# Editing a minibinder against a Burkholderiales sulfotransferase family protein

Target sequence: MEVLANDAWGDDAVTVVSGLPRSGTSMLMRVLAFGGIEPLTDHIREGNSRNPHGYFEWEPIKERHGYVNWIDSAAGKAVKAVSRFVRHLPATRCYSILFLHRDLDEIVRSQRDMALHLSDASWDDAAADKLKDVYRRHVDETLAWIDARPNMRLHTLHYESMLAAPAPEIDRIRAFLAPRRLDTARMLTAVDPTLNHAASPREASHA

Starting binder: MKSTKEILEEAIEEVKELKSKGEDALEDIKDLPYIIASVYGLPEDLLIELEEAIDDAEDIEEIIEALEELIEKV

A model of the two together, with the target as the first chain:
């Protein structure tokens, strides 16, 4: 006989996907959606299918006092809150935070490559090191802030590990989000590009 | 320890180094001036003003202008 286990982070808890911009948070949002956790997003109109900013973005998260306007809508759902928005999460709910790390060299290189693609700007190694240090300190401070909150629990994972070996990472996510039930087989297909051609939860929201 | 003015000037410098002509680049770099200011200890009331200006900005020049306006207050 299976014993019904409840913890402080039951069915109404909000799952939060966080990390620096360009750390892969949209991928993790899709993984959770395939596993059965509905994303909380703005209502995006037709034609916004190429840029997922509107599908996984939730503008009210930007309000420092947004807690009373939207928090009931977030119950049991997943919301993307990049690292600076984590402090905006209302204290009235319990949050299961998945914080996605990515190699800071890759984040800084991605920003550099975008700049070079649009211009012939050169890139200084000293500037890159300074930026990585700023990002590292911000992440450390954000994780410490989360850890000090009694209504938050934290699981960290690495973007590179998710791509290289998704099954064990997905199992850790499932264990972290217990007692929520997740479809880990479907979650795996969200990471594998050869299996990730089907309509995303974003594109299926009108169905 | 950096002064409030020095913090804001560092944020401007970093945004300018990442400046891009593309609209897609704006959303990727909007967090940077906030992160710099927060890490270096910008007072909370100024950090809130900066964050609101960043979220309202339509291009990088508006972010730089917001940072310059904050400098005038210190």
């Amino acid at each position: 006989m299976e014993v019904l286990a409840n913890d402080a982070w039951g069915d109404d808890a909000v799952t939060v996907v966080s990390g620096l911009p360009r750390s892969g948070t949209s991928m993790l949002m899709r993984v959770l959606a395939f596993g059965g956790i509905e994303p909380l997003t703005d209502h995006i109109r037709e034609g916004n299918s190429r840029n997922p900013h509107g599908y996984f973005e939730w503008e009210p998260i930007k309000e420092r006092h947004g807690y009373v306007n939207w928090i009931d809508s977030a119950a049991g759902k997943a919301v993307k809150a990049v690292s600076r928005f984590v402090r905006h999460l209302p204290a009235t709910r319990c949050y299961s935070i998945l914080f996605l790390h990515r190699d800071l060299d890759e984040i800084v290189r991605s920003q550099r490559d975008m700049a070079l693609h649009l211009s012939d700007a050169s890139w200084d190694d000293a500037a890159a090191d300074k930026l990585k240090d700023v990002y590292r300190r911000h992440v450390d401070e954000t994780l410490a802030w989360i850890d000090a909150r009694p209504n938050m629990r934290l699981h960290t994972l690495h973007y590179e590990s998710m791509l290289a070996a998704p099954a064990p990472e997905i199992d850790r996510i499932r264990a972290f989000l217990a007692p929520r039930r997740l479809d880990t087989a479907r979650m795996l297909t969200a990471v594998d590009p050869t299996l990730n051609h089907a309509a995303s939860p974003r594109e299926a929201s009108h169905a | 320890m950096k002064s409030t003015k020095e913090i804001l000037e560092e944020a401007i410098e970093e945004v300018k180094e990442l400046k891009s002509k593309g609209e897609d680049a704006l959303e990727d770099i909007k967090d940077l001036p906030y992160i710099i200011a927060s890490v270096y200890g910008l007072p909370e009331d100024l950090l809130i003003e900066l964050e609101e200006a960043i979220d309202d900005a339509e291009d990088i020049e508006e972010i730089i202008e917001a940072l310059e306006e904050l400098i005038e207050k210190v």

All structures and effects on binding were predicted from computer models, not measured.

## 1. I48Q

Binder residue I48, on helix 3, lay against target R64. With I48Q, the predicted association seemed to hold. Q48 still touched R64, and binder E44 gained a salt bridge to that arginine, suggesting that the spot tolerated a polar side chain. The starting design was retained.

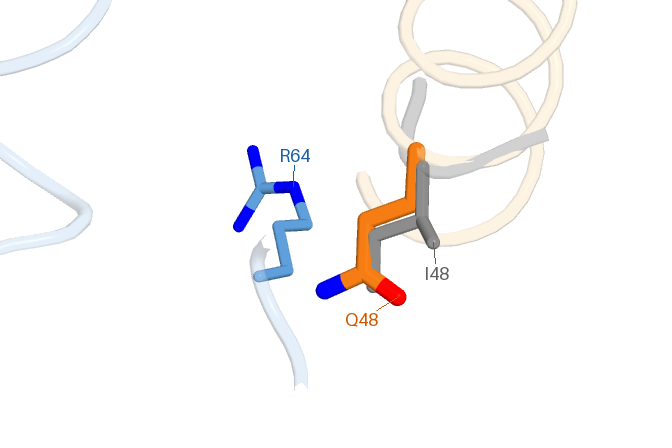
I48Q beside target R64, with the old side chain gray, the new one orange and the target blue. Throughout, dashed lines are the polar contacts of just the one model drawn; the description keeps to bonds found in a majority of the models.

## 2. D24S/A25L

On binder helix 2, D24 had no steady partner and A25 rested on target M114. Predicted binding after D24S/A25L deteriorated. The variant could not be placed reliably on the target, so neither the lost charge nor the added bulk could be singled out.

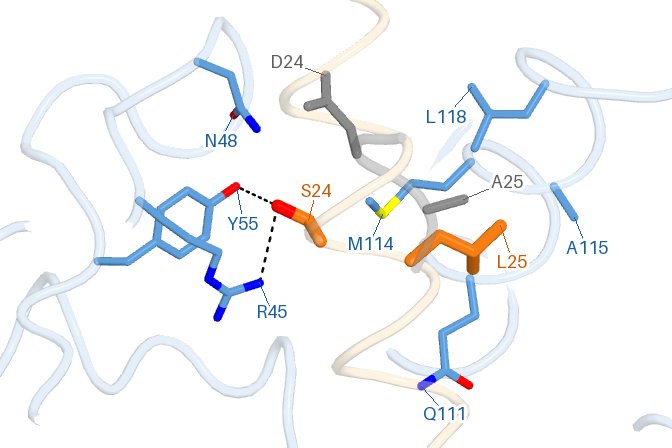
D24S/A25L among target residues including Y55, Q111, M114 and A115.

## 3. V39D

V39D replaced a helix 2 valine that touched target V134, R137 and H138 and made a backbone hydrogen bond to R137. The result was predicted to be a much looser binder than the best design so far. No dependable pose emerged; a carboxylate was probably costly where valine had supplied nonpolar packing.

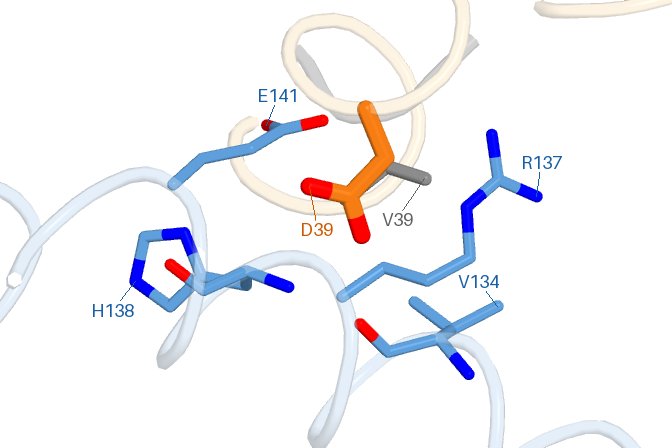
V39D laid onto the earlier design's pose, near target V134, R137, H138 and E141.

## 4. D31W

Binder D31, on helix 2, touched target P21 and formed a salt bridge with target R84. With D31W, the complex was expected to form much less readily. Its geometry was uncertain, but tryptophan could not pair with the arginine's charge and may have been too large.

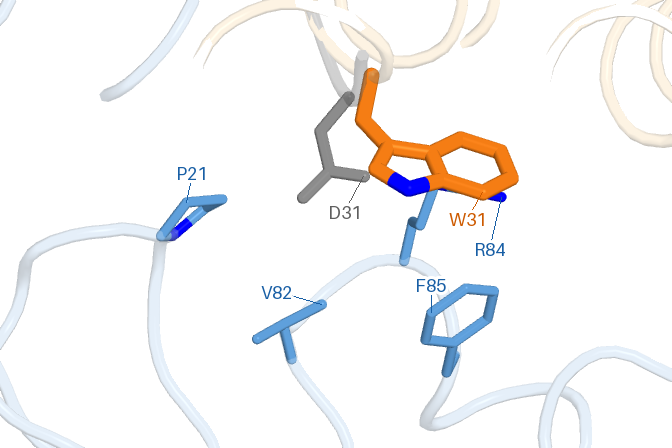
D31W laid onto the earlier design's pose, near target P21, V82, R84 and F85.

## 5. V39Q/E51D

Binder V39 sat against target V134, R137 and H138, while E51 on helix 3 formed salt bridges with target R64 and R84 and a hydrogen bond with H88. Due to V39Q/E51D, the modelled interaction was severely undermined. No reliable pose was found. Glutamine may have been too polar, aspartate too short to reach its partners, or both.

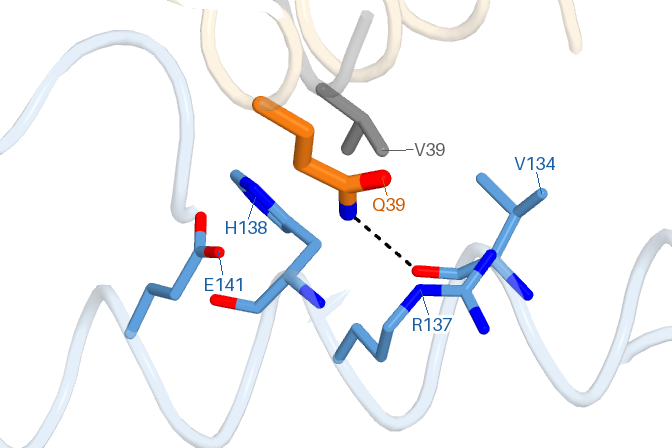
V39Q with target V134, R137, H138 and E141.

## 6. L18F

L18, in a binder loop, leaned on target W123. With L18F, the predicted association seemed to improve. F18 lay against target A115 instead, where its broad ring may have fitted more snugly. The gain came although binder K30 now approached the like-charged target K62. L18F was carried forward in the best design so far.

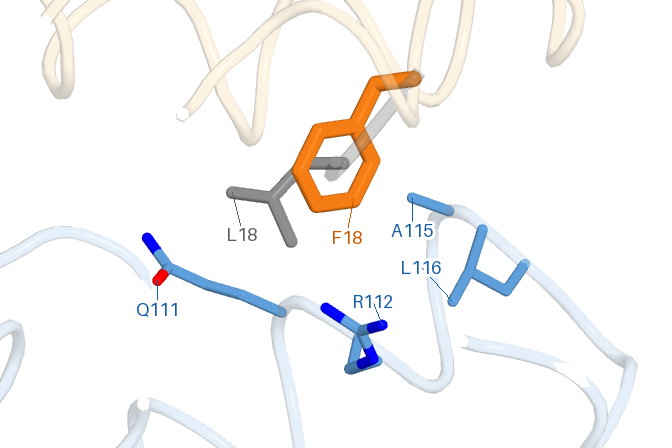
L18F near target Q111, R112, A115 and L116, with the old binder laid onto the new pose.

## 7. L32F

Binder L32, on helix 2, nestled against target L131 and Y135. Computed binding after L32F deteriorated sharply. F32 kept Y135 but met target Q111 in place of L131, and binder K21 lost its contact with target A115. The site probably suited a branched leucine better than a larger, flat ring.

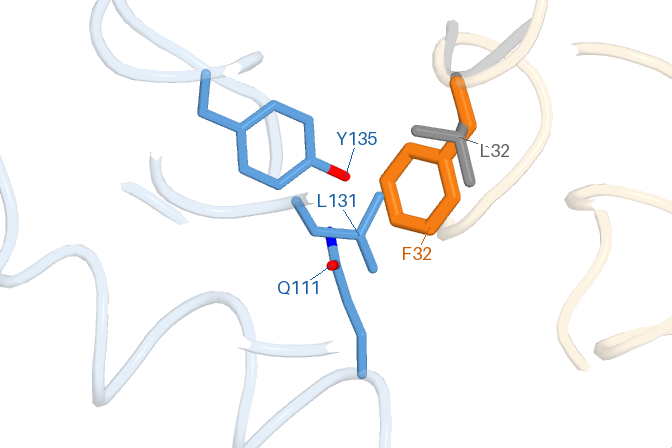
L32F with target Q111, L131 and Y135.

## 8. V39D

V39D was now evaluated alongside F18, again replacing the valine that had faced target V134, R137 and H138. The variant was predicted to bind far more loosely than the best design so far. It again lacked a trustworthy pose, supporting the inference that this patch disfavored aspartate.

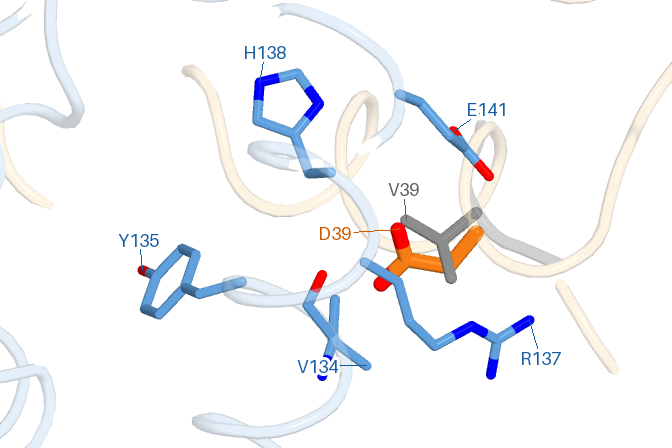
V39D laid onto the earlier design's pose, near target V134, Y135, R137, H138 and E141.

## 9. F18W

Binder F18 touched target A115. With F18W, the complex was expected to form less readily. W18 found no steady partner, which suggested a size limit: phenylalanine fared better than both leucine and the bulkier tryptophan. F18 stayed.

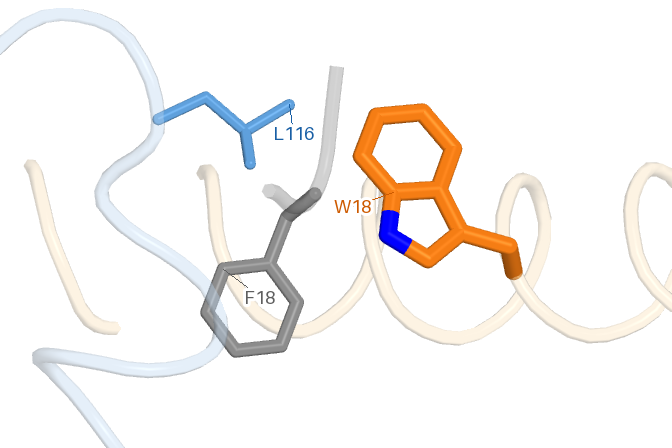
F18W near target L116, with the old binder laid onto the new pose.

## 10. D24K

Binder D24 made no consistent contact with the target. Due to D24K, the predicted interaction was badly undermined. K24 had no steady partner either, so direct contacts did not explain the result, although binder D31 lost its packing against target R84. Reversing the charge may have weakened attraction to a site rich in arginine and lysine.

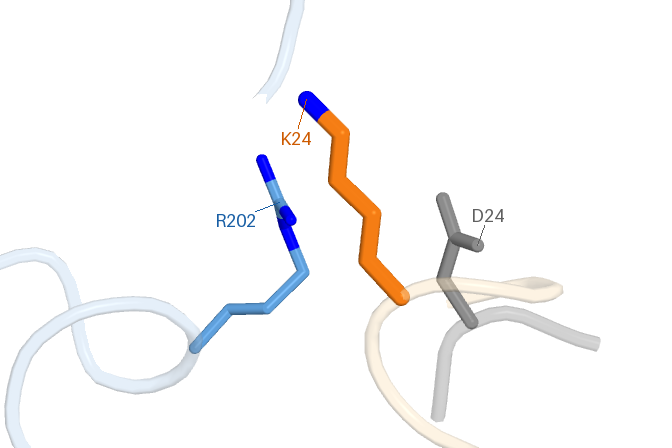
D24K with target R202.

## 11. D31Y/V39K

Binder D31 touched target P21 and paired with R84, and binder V39 met target V134, R137 and H138. With D31Y/V39K, the predicted association seemed to deteriorate greatly. The binder's placement was unresolved. Removing the salt bridge and putting a positive charge near target R137 were both plausible causes.

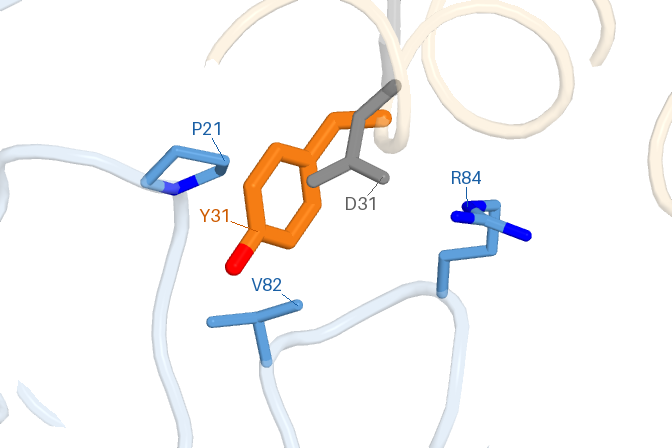
D31Y laid onto the earlier design's pose, near target P21, V82 and R84.

## 12. Y34S

Binder Y34, on helix 2, lay against target R84. Modelled binding after Y34S deteriorated steeply. No convincing pose remained; serine was probably too small to cover the arginine as the aromatic ring had.

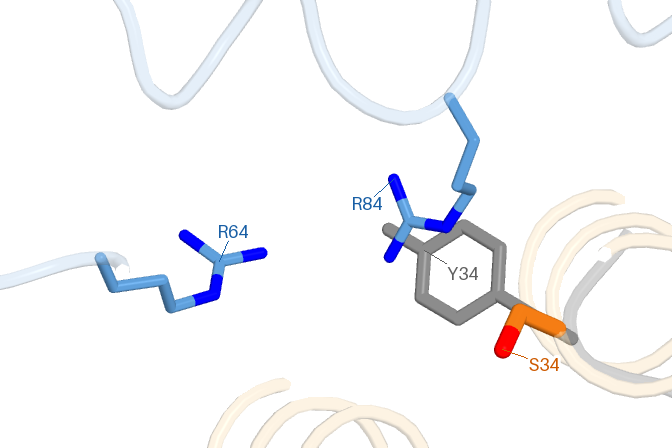
Y34S with target R64 and R84.

## 13. D55Q

D55Q neutralized a helix 3 aspartate that touched target K62 and formed a salt bridge with target R84. The result was a looser predicted binder than the best design so far. Q55 kept the K62 contact but lost the bridge, the likely cause. Elsewhere, binder K21 and D31 lost contact with target A115 and P21, respectively. Binder E14 gained a salt bridge to target K130 and binder K30 moved away from target K62, evidently without compensating.

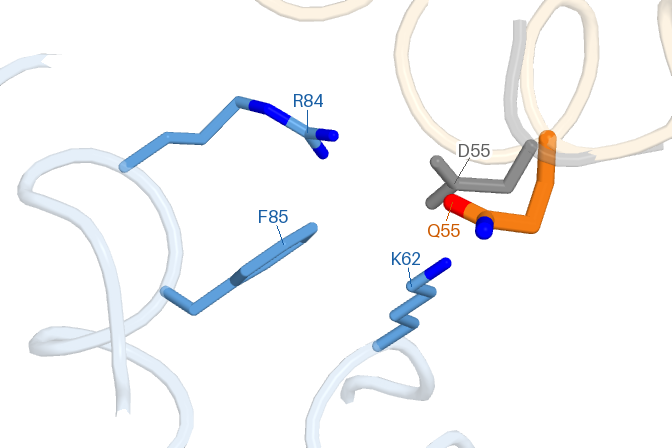
D55Q with target K62, R84 and F85.

## 14. D31E/I36L

On binder helix 2, D31 engaged target P21 and R84, while I36 only grazed target V134. With D31E/I36L, the complex was expected to form far less readily. Both new residues kept those contacts, including the salt bridge, but the pose shifted and binder K21 lost target A115. The longer acid or the differently branched leucine may have displaced the helix; neither was tested alone.

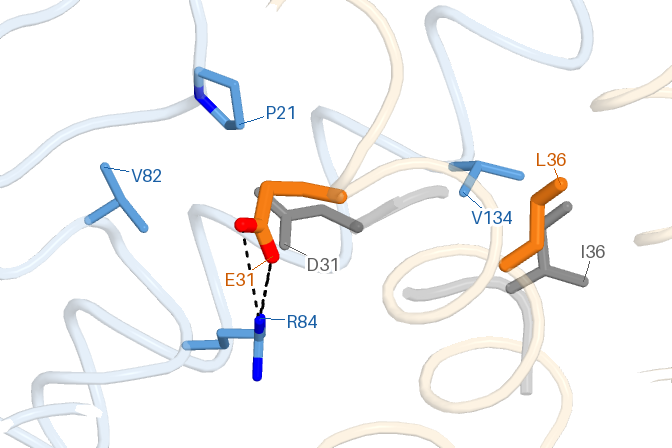
D31E/I36L with target P21, V82, R84 and V134.

## 15. D24K/I35L

Binder D24 lacked a steady contact, and I35, also on helix 2, rested on target Y135 and H138. Due to D24K/I35L, the computed interaction was heavily undermined. The variant could not be positioned with confidence. D24K had been very damaging alone, so this said little about I35L.

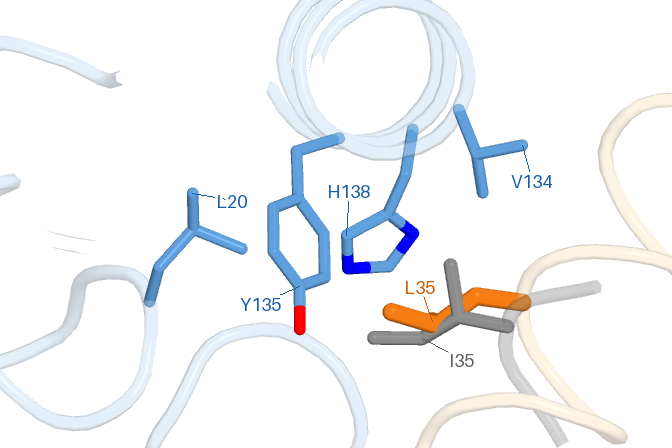
I35L with target L20, V134, Y135 and H138.

## 16. S20P/I35M

Binder loop residue S20 had no regular partner, while binder I35 touched target Y135 and H138. With S20P/I35M, the predicted association seemed to improve. P20 brushed target M114 and A115, and M35 kept both its contacts while also reaching target L20. Binder E14 gained a salt bridge to target K130, and binder D24 a hydrogen bond to target Y55. Binder K21 left target A115, and binder K30 drew away from target K62.

Methionine may have reached deeper and proline may have stiffened the loop, but their contributions could not be separated. Both edits were kept.

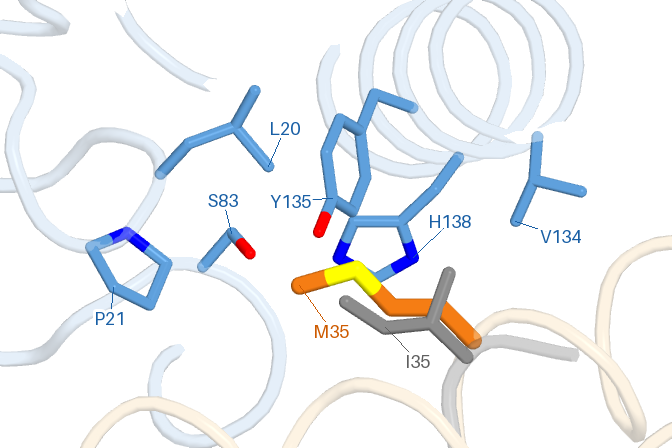
I35M with target L20, P21, S83, V134, Y135 and H138.

## The best design and what the target wants

The best design overall carried L18F/S20P/I35M. Its interface was modelled with confidence, and it was predicted to bind far better than the starting design.

Final binder: MKSTKEILEEAIEEVKEFKPKGEDALEDIKDLPYMIASVYGLPEDLLIELEEAIDDAEDIEEIIEALEELIEKV

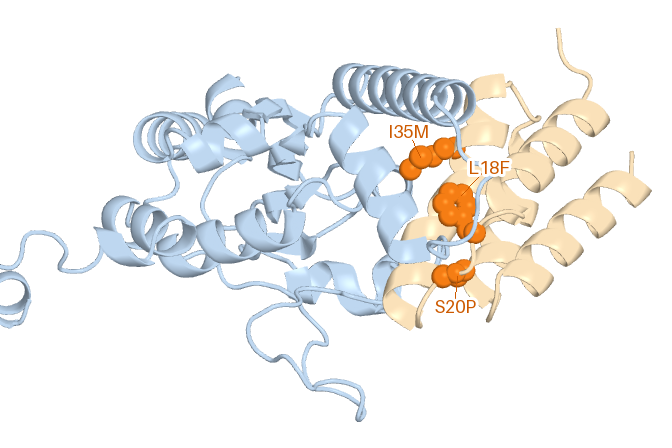
The whole final complex, with the target pale blue, the binder pale orange and the side chains that differ from the start as orange spheres.

The predictions favored an acidic binder facing the target's basic residues. Target R84 was central, forming salt bridges with binder D31, E51 and D55 and lying against binder Y34. Further bridges joined binder E10 and E14 to target K130, binder E27 to target K62, binder D28 to target R22 and binder E51 to target R64.

They also favored nonpolar side chains of the right size against the target helix spanning L131 to H138: leucine at binder position 32, valine at 39 and methionine at 35, the last tested only together with proline at 20. Phenylalanine did best at loop position 18, while position 48 accepted either isoleucine or glutamine.

The models argued against removing the binder's acids at 31 or 55, placing lysine at 24 or aspartate at 39, shrinking Y34 to serine, and enlarging L32 or F18. Even the conservative pair D31E/I36L was strongly disfavored, suggesting that shape mattered as well as charge.